Researcher: The starting design is a 93-residue minibinder: ESELAKELKKIVSDAFENEMPALTEEQKKNYEDIFNYAIDQLPLEELKKFFDESLREFAGPGYPYGYDESKMNEEQKEMAKLLFRILEVLEKQ

Its target is a protein-arginine-phosphatase from Bacillales: MYRILFVCTGNTCRSPMAEAILKQQLLEAGIPNIEVKSAGVAAGTGFPMSEGALHALSQRQIPGQEHMSQMFTEELGNWADLILTMTTSHKQLVGNRFPQFLDKVFTLKEYAGGYSDWDIADPFGGGQEDYNQSADEIEQAILKIVPTLQKFDT

Backbone model:
Amino acid sequence: MYRILFVCTGNTCRSPMAEAILKQQLLEAGIPNIEVKSAGVAAGTGFPMSEGALHALSQRQIPGQEHMSQMFTEELGNWADLILTMTTSHKQLVGNRFPQFLDKVFTLKEYAGGYSDWDIADPFGGGQEDYNQSADEIEQAILKIVPTLQKFDT
Amino acid sequence: ESELAKELKKIVSDAFENEMPALTEEQKKNYEDIFNYAIDQLPLEELKKFFDESLREFAGPGYPYGYDESKMNEEQKEMAKLLFRILEVLEKQ
Repeated sequence: MYRILFVCTGNTCRSPMAEAILKQQLLEAGIPNIEVKSAGVAAGTGFPMSEGALHALSQRQIPGQEHMSQMFTEELGNWADLILTMTTSHKQLVGNRFPQFLDKVFTLKEYAGGYSDWDIADPFGGGQEDYNQSADEIEQAILKIVPTLQKFDT
Repeated sequence: ESELAKELKKIVSDAFENEMPALTEEQKKNYEDIFNYAIDQLPLEELKKFFDESLREFAGPGYPYGYDESKMNEEQKEMAKLLFRILEVLEKQ
């Protein structure tokens, strides 16, 4: 079982959207041997996904998931085979706090390749359009990485 | 270590020592650790973004000016108060 962890700050907007989007893409691609979770570097425990994030997912026909925010921990880092952060600052914080994870931590856009800006902006405090834009950006990066993940289905 | 970093770390340390009865000792340690790493590692503009994003985890837009705290639990209130103080210091830089 290959294990992917998405990381943002609060685990209520960007990283749970990324988790939901990748889970849907893996289902549609027929890739069953990948497990996906998300966490935040400064997350509270047990907060639901924001309404803006839920709405952005519903517009993509991705069913709502029960989501409970969680802190990024050493245990989650050890669980993951690949850690995908939403921003370069998240990558820096994870890698500097836990240098044993340096070889498996990347930003999502860095890992996907072909981007000059590796950060996905925080949509919080913006309008629904900001959430939709972040979801689009996450989705496009995830579509680039899904083919590279098929090798774990063999 | 810069004077700004010393000031911020003191604010963080004092708050977790004296002002967070709703948090467990494990929670306090985890938050203090990541906040200190952020203070040491992030350039000023990224540090402002980090703490702004962290505040939004515990409170909504517009906090604290006329903000309705009736829906916040005690952990949220305590953390939002600390994070707002940190942001006030950072915005004066």

How does the binder sit?

Modeller: Its helix 2 lies against the target's helical Leu93, Asn96 and Arg97, reaching loop residues Val41 to Ala43. Its helix 3 meets the target's Arg14 and the loops bearing Thr9, Phe47 and Phe124. All structures and outcomes here are predicted rather than measured.

Researcher: What do the binder mutations I34V and F50D do?

Modeller: Predicted binding is far weaker. Ile34 and Phe50 both rest on the target's Leu93, and with them replaced, no reliable pose emerges. Burying a charged aspartate there is probably costly, though the mutations come together.

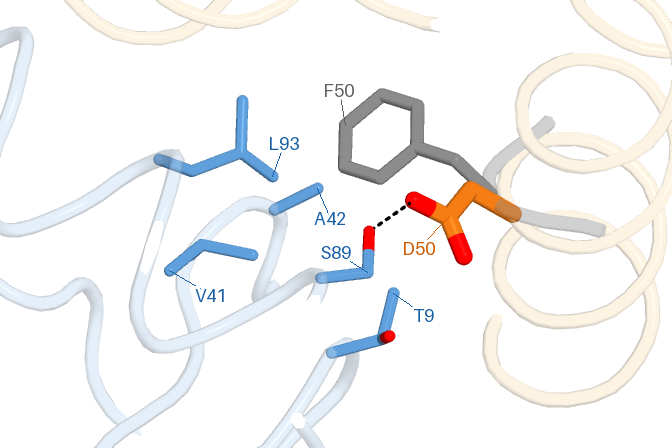
F50D beside Ala42 and Leu93, with the old side chain gray, the new one orange and target residues blue. In every panel, a dashed line is a polar contact in that particular model; the text counts only contacts that most of the models share.

Researcher: And Y31M with I34Y?

Modeller: The predicted effect is negative, and the pose is uncertain. Tyr31 normally touches the target's Ala42 and Met71 and hydrogen-bonds to its Ala43 backbone. Methionine lacks that hydroxyl, while tyrosine at 34 may crowd the target's Val41 and Leu93.

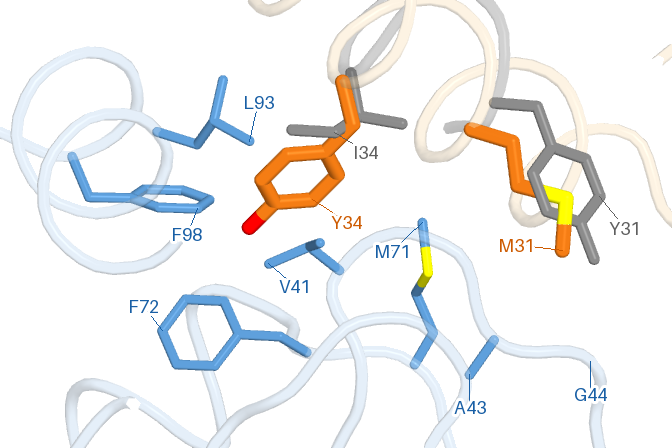
I34Y and Y31M near the target's Val41, Ala43, Met71 and Leu93.

Researcher: What about N30D and S54A?

Modeller: Predicted binding is about the same. Both positions only graze the target before and after, which may explain the tolerance. The binder's Gln41 loses a backbone hydrogen bond to the target's Gln92 at no evident cost. The start remains the working design.

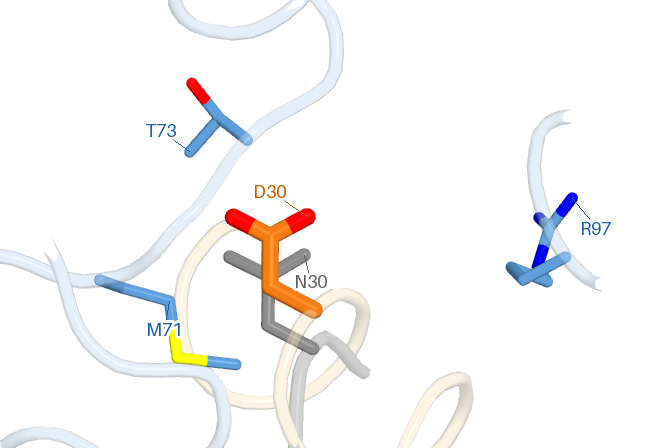
N30D with the target's Met71, Thr73 and Arg97.

Researcher: L42K together with F58S?

Modeller: That gives weaker predicted binding. Leu42 covers the target's Ser89 and Leu93, and Phe58 its Gly44 and Phe47. A charge and a small polar group presumably replace that packing poorly, but there is no dependable pose to inspect.

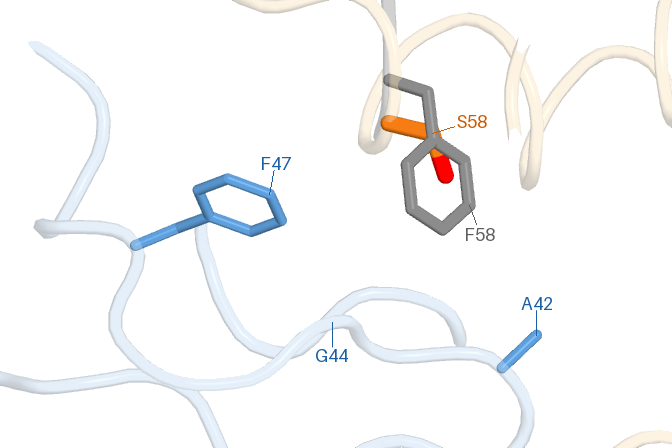
F58S beside the target's Gly44 and Phe47.

Researcher: How do E53A and R56Q fare?

Modeller: Their predicted effect is negative, with the binder's placement unresolved. Glu53 hydrogen-bonds to the target's Thr9 and forms a salt bridge with its Arg14, while Arg56 holds its Phe124. Alanine can make neither of glutamate's polar interactions, a plausible source of the loss.

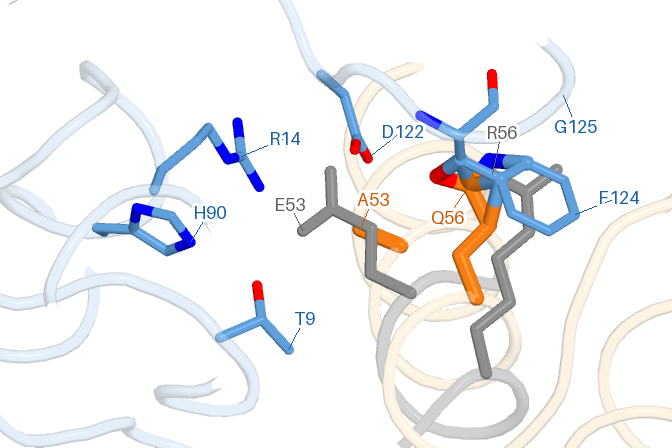
E53A and R56Q among the target's Thr9, Arg14, Asp122 and Phe124.

Researcher: And D33N alone?

Modeller: Predicted binding weakens, and no clear pose forms. Asp33 makes a salt bridge with the target's Arg97. Asparagine is similar in size but neutral, suggesting that the charge matters in this design.

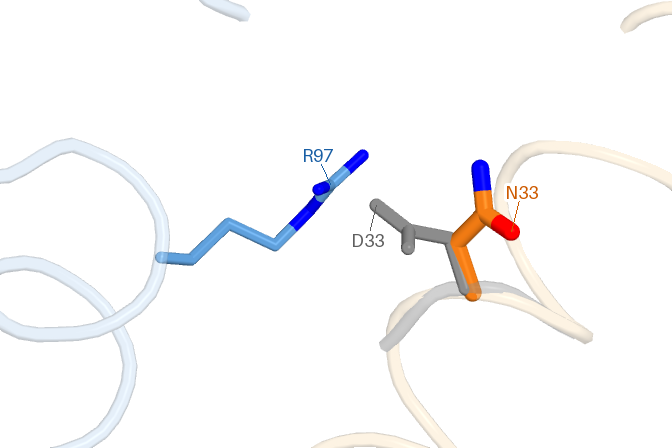
D33N next to the target's Arg97.

Researcher: What happens with F35A and E57V?

Modeller: The predicted effect is neutral. Phe35 only brushes the target's Ala42, so alanine has little contact to give up. Val57 keeps glutamate's contact with the target's Gly10 and adds its Phe47, without apparent benefit.

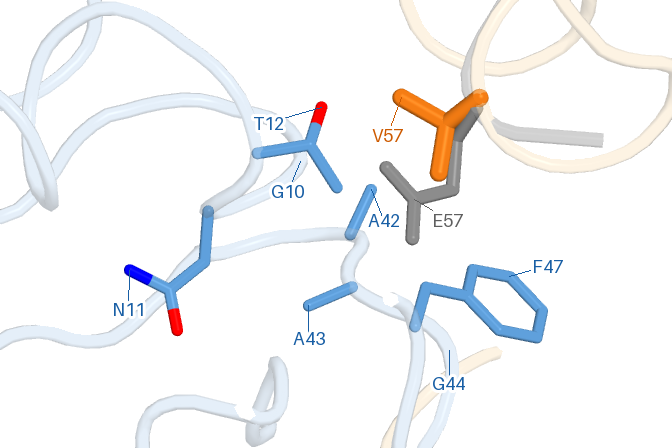
E57V near the target's Gly10 and Phe47.

Researcher: R56M by itself?

Modeller: Predicted binding hardly changes. Methionine loses the hydrogen bond to the target's Phe124 backbone but still lies against that residue, so packing by a long side chain may be enough. The working design is still the start.

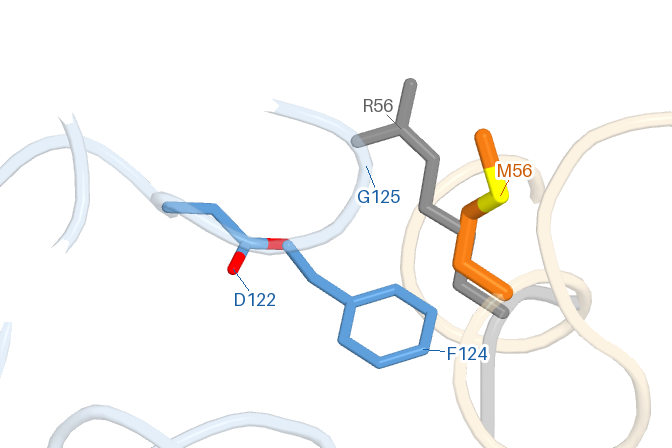
R56M with the target's Asp122 and Phe124.

Researcher: What about Q41V and E57D?

Modeller: Predicted binding is stronger, and this becomes the working design. The binder's Val41 still touches the target's Asn96 but drops glutamine's hydrogen bonds. Asp57 adds hydrogen bonds to the target's Gly10 backbone and Thr12, and Phe50 gains contact with the target's Thr9. The shorter acid may fit this loop better, although neither mutation is isolated.

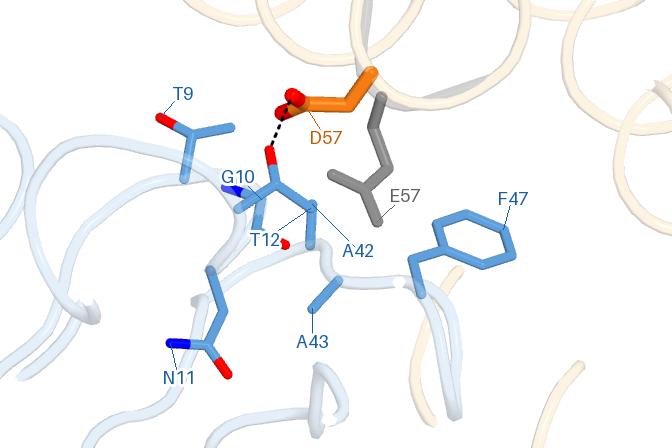
E57D beside the target's Thr9, Gly10 and Thr12.

Researcher: And I34V with Y37E?

Modeller: The predicted effect is positive, so both carry forward. In the preceding design Tyr37 leans only on the target's Arg97; Glu37 also reaches its Leu93 and Asn96, hydrogen-bonding to the latter. Val34 keeps the target's Val41 and trades its Leu93 for Arg97. The gain comes despite Asp33 losing its salt bridge and Asp57 its packing against the target's Gly10. Tolerance of I34V here points to F50D as the earlier problem.

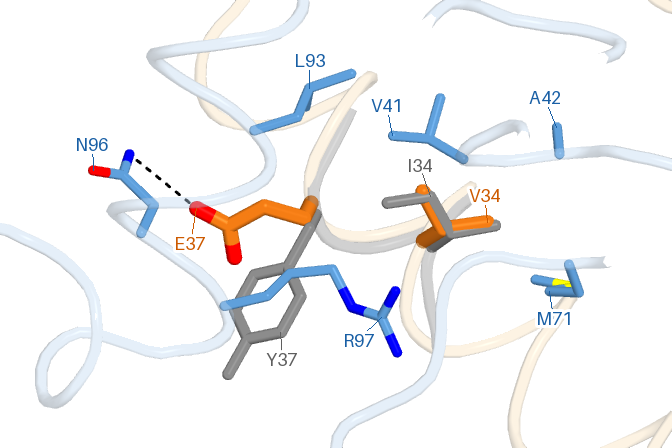
I34V and Y37E with the target's Val41, Leu93, Asn96 and Arg97.

Researcher: How about F35L and E53L?

Modeller: Much weaker binding is predicted. Leu53 still touches the target's Asp122 but forfeits the bonds to its Thr9 and Arg14, and Phe50 comes off the target's Ala42. Position 35 has little contact either way, so losing glutamate is the likelier cause.

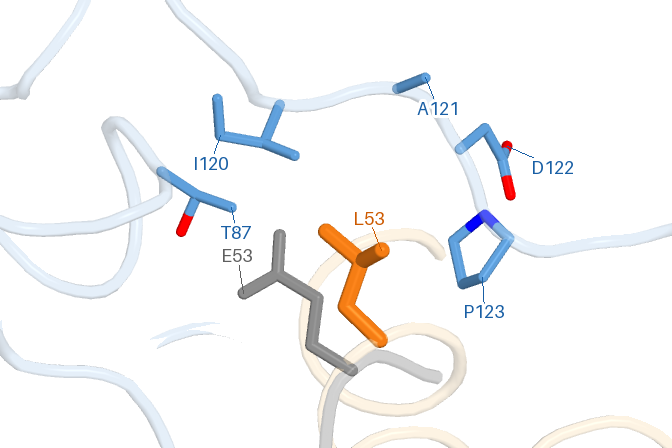
E53L near the target's Asp122 and Pro123, with the old binder laid onto the new pose.

Researcher: What does E37I do?

Modeller: It strengthens predicted binding and joins the working design. Isoleucine keeps contact with the target's Asn96 and Arg97, giving up the hydrogen bond and the target's Leu93. The binder's Asn30 now hydrogen-bonds to Arg97 as Val34 leaves it, and Tyr31 gains packing against the target's Ala42. The benefit may come from nonpolar packing at 37 or from these neighbouring adjustments.

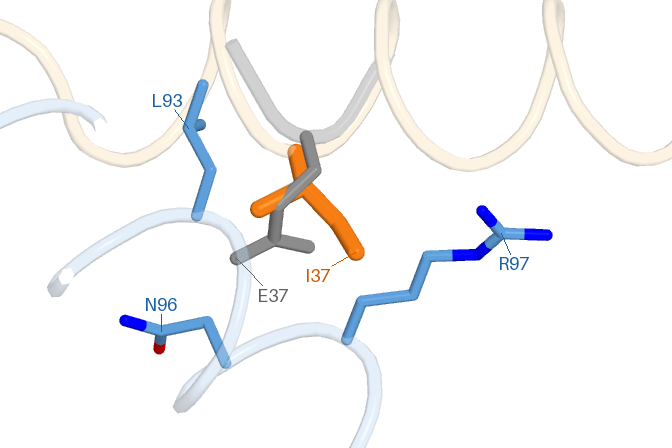
E37I against the target's Leu93, Asn96 and Arg97.

Researcher: Y31L combined with L42W?

Modeller: Here the predicted effect is negative. Leu31 keeps the target's Ala42 and Met71 but loses its Ala43, including the backbone hydrogen bond. Trp42 retains leucine's contacts and adds a hydrogen bond to the target's Gln92, while Glu53 loses packing against the target's Thr9. The losses seem to outweigh gains here and elsewhere, though either mutation could be responsible.

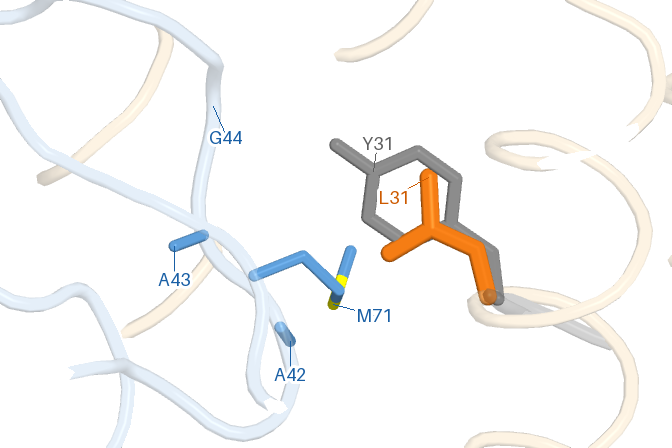
Y31L beside the target's Ala42, Ala43 and Met71.

Researcher: And F50S with R56I?

Modeller: Predicted binding is weaker. Phe50 spans the target's Thr9, Ala42 and Leu93, whereas serine makes no lasting contact, probably leaving a gap. Ile56 stays on the target's Phe124 but lacks arginine's backbone hydrogen bond and the salt bridge it now makes with the target's Asp122, so both may contribute.

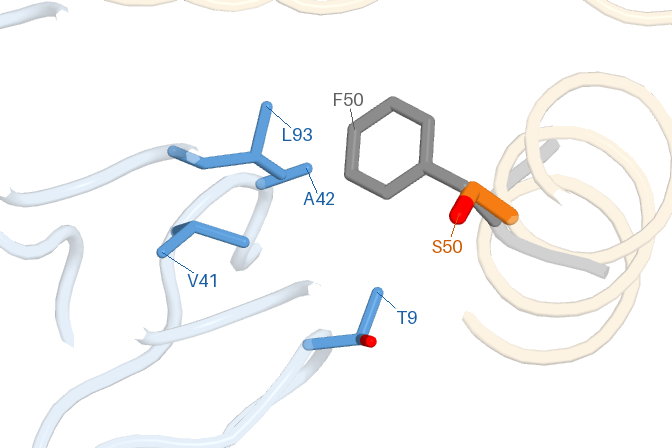
F50S with the target's Thr9, Ala42 and Leu93.

Researcher: What about D33E and D57E?

Modeller: There is little predicted effect, and neither is kept. Glu33 preserves the salt bridge to the target's Arg97, which is present again in the working design. Glu57, like aspartate, touches the target's Gly10 and hydrogen-bonds to its Thr12, which cautions against crediting the earlier gain to a shorter acid alone.

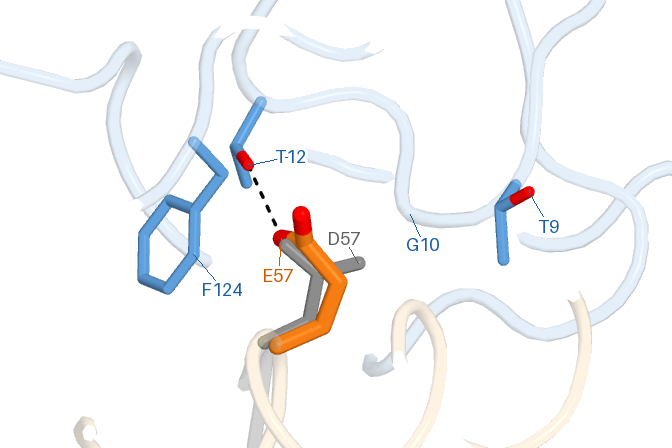
D57E near the target's Gly10 and Thr12.

Researcher: And D57N?

Modeller: Predicted binding stays level, so Asp57 remains. Asparagine keeps the same contacts with the target's Gly10 and Thr12, suggesting that charge is dispensable here.

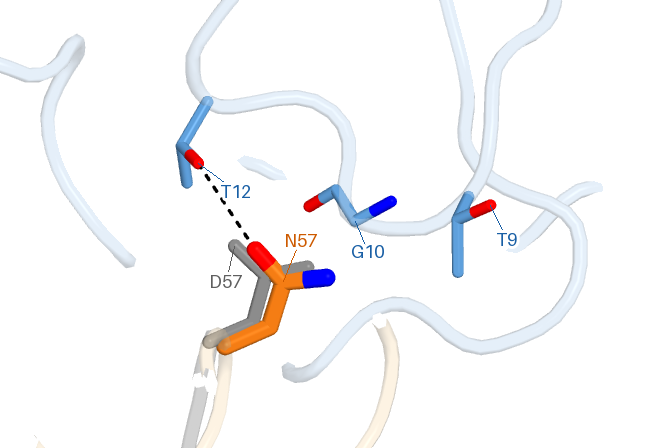
D57N with the target's Thr9, Gly10 and Thr12.

Researcher: Which design comes out best overall?

Modeller: The one carrying I34V, Y37I, Q41V and E57D, with far stronger predicted binding than the start: ESELAKELKKIVSDAFENEMPALTEEQKKNYEDVFNIAIDVLPLEELKKFFDESLRDFAGPGYPYGYDESKMNEEQKEMAKLLFRILEVLEKQ

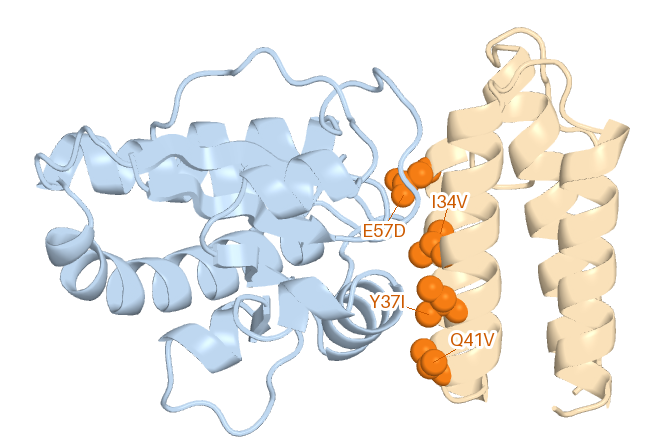
The whole final complex, with the target pale blue, the binder pale orange and side chains that differ from the start as orange spheres.

Researcher: So what does this target want from a binder?

Modeller: The predictions favor keeping large hydrophobic groups: Phe50 across the target's Thr9, Ala42 and Leu93, Tyr31 at its Ala43 backbone, Leu42 on its Leu93 and Phe58 on its Phe47, though that evidence comes from paired mutations. They also favor acids facing the target's arginines, with Glu53 at Arg14 and either aspartate or glutamate at binder position 33 against Arg97.

Isoleucine is preferred to glutamate at binder position 37, and valine suits 34 and 41. Position 56 accepts long arginine or methionine against the target's Phe124, while 57 is permissive, with aspartate, glutamate and asparagine all reaching the target's Thr12. The predictions argue against small or charged replacements in the hydrophobic patches, and against removing the negative charge at 33 or 53.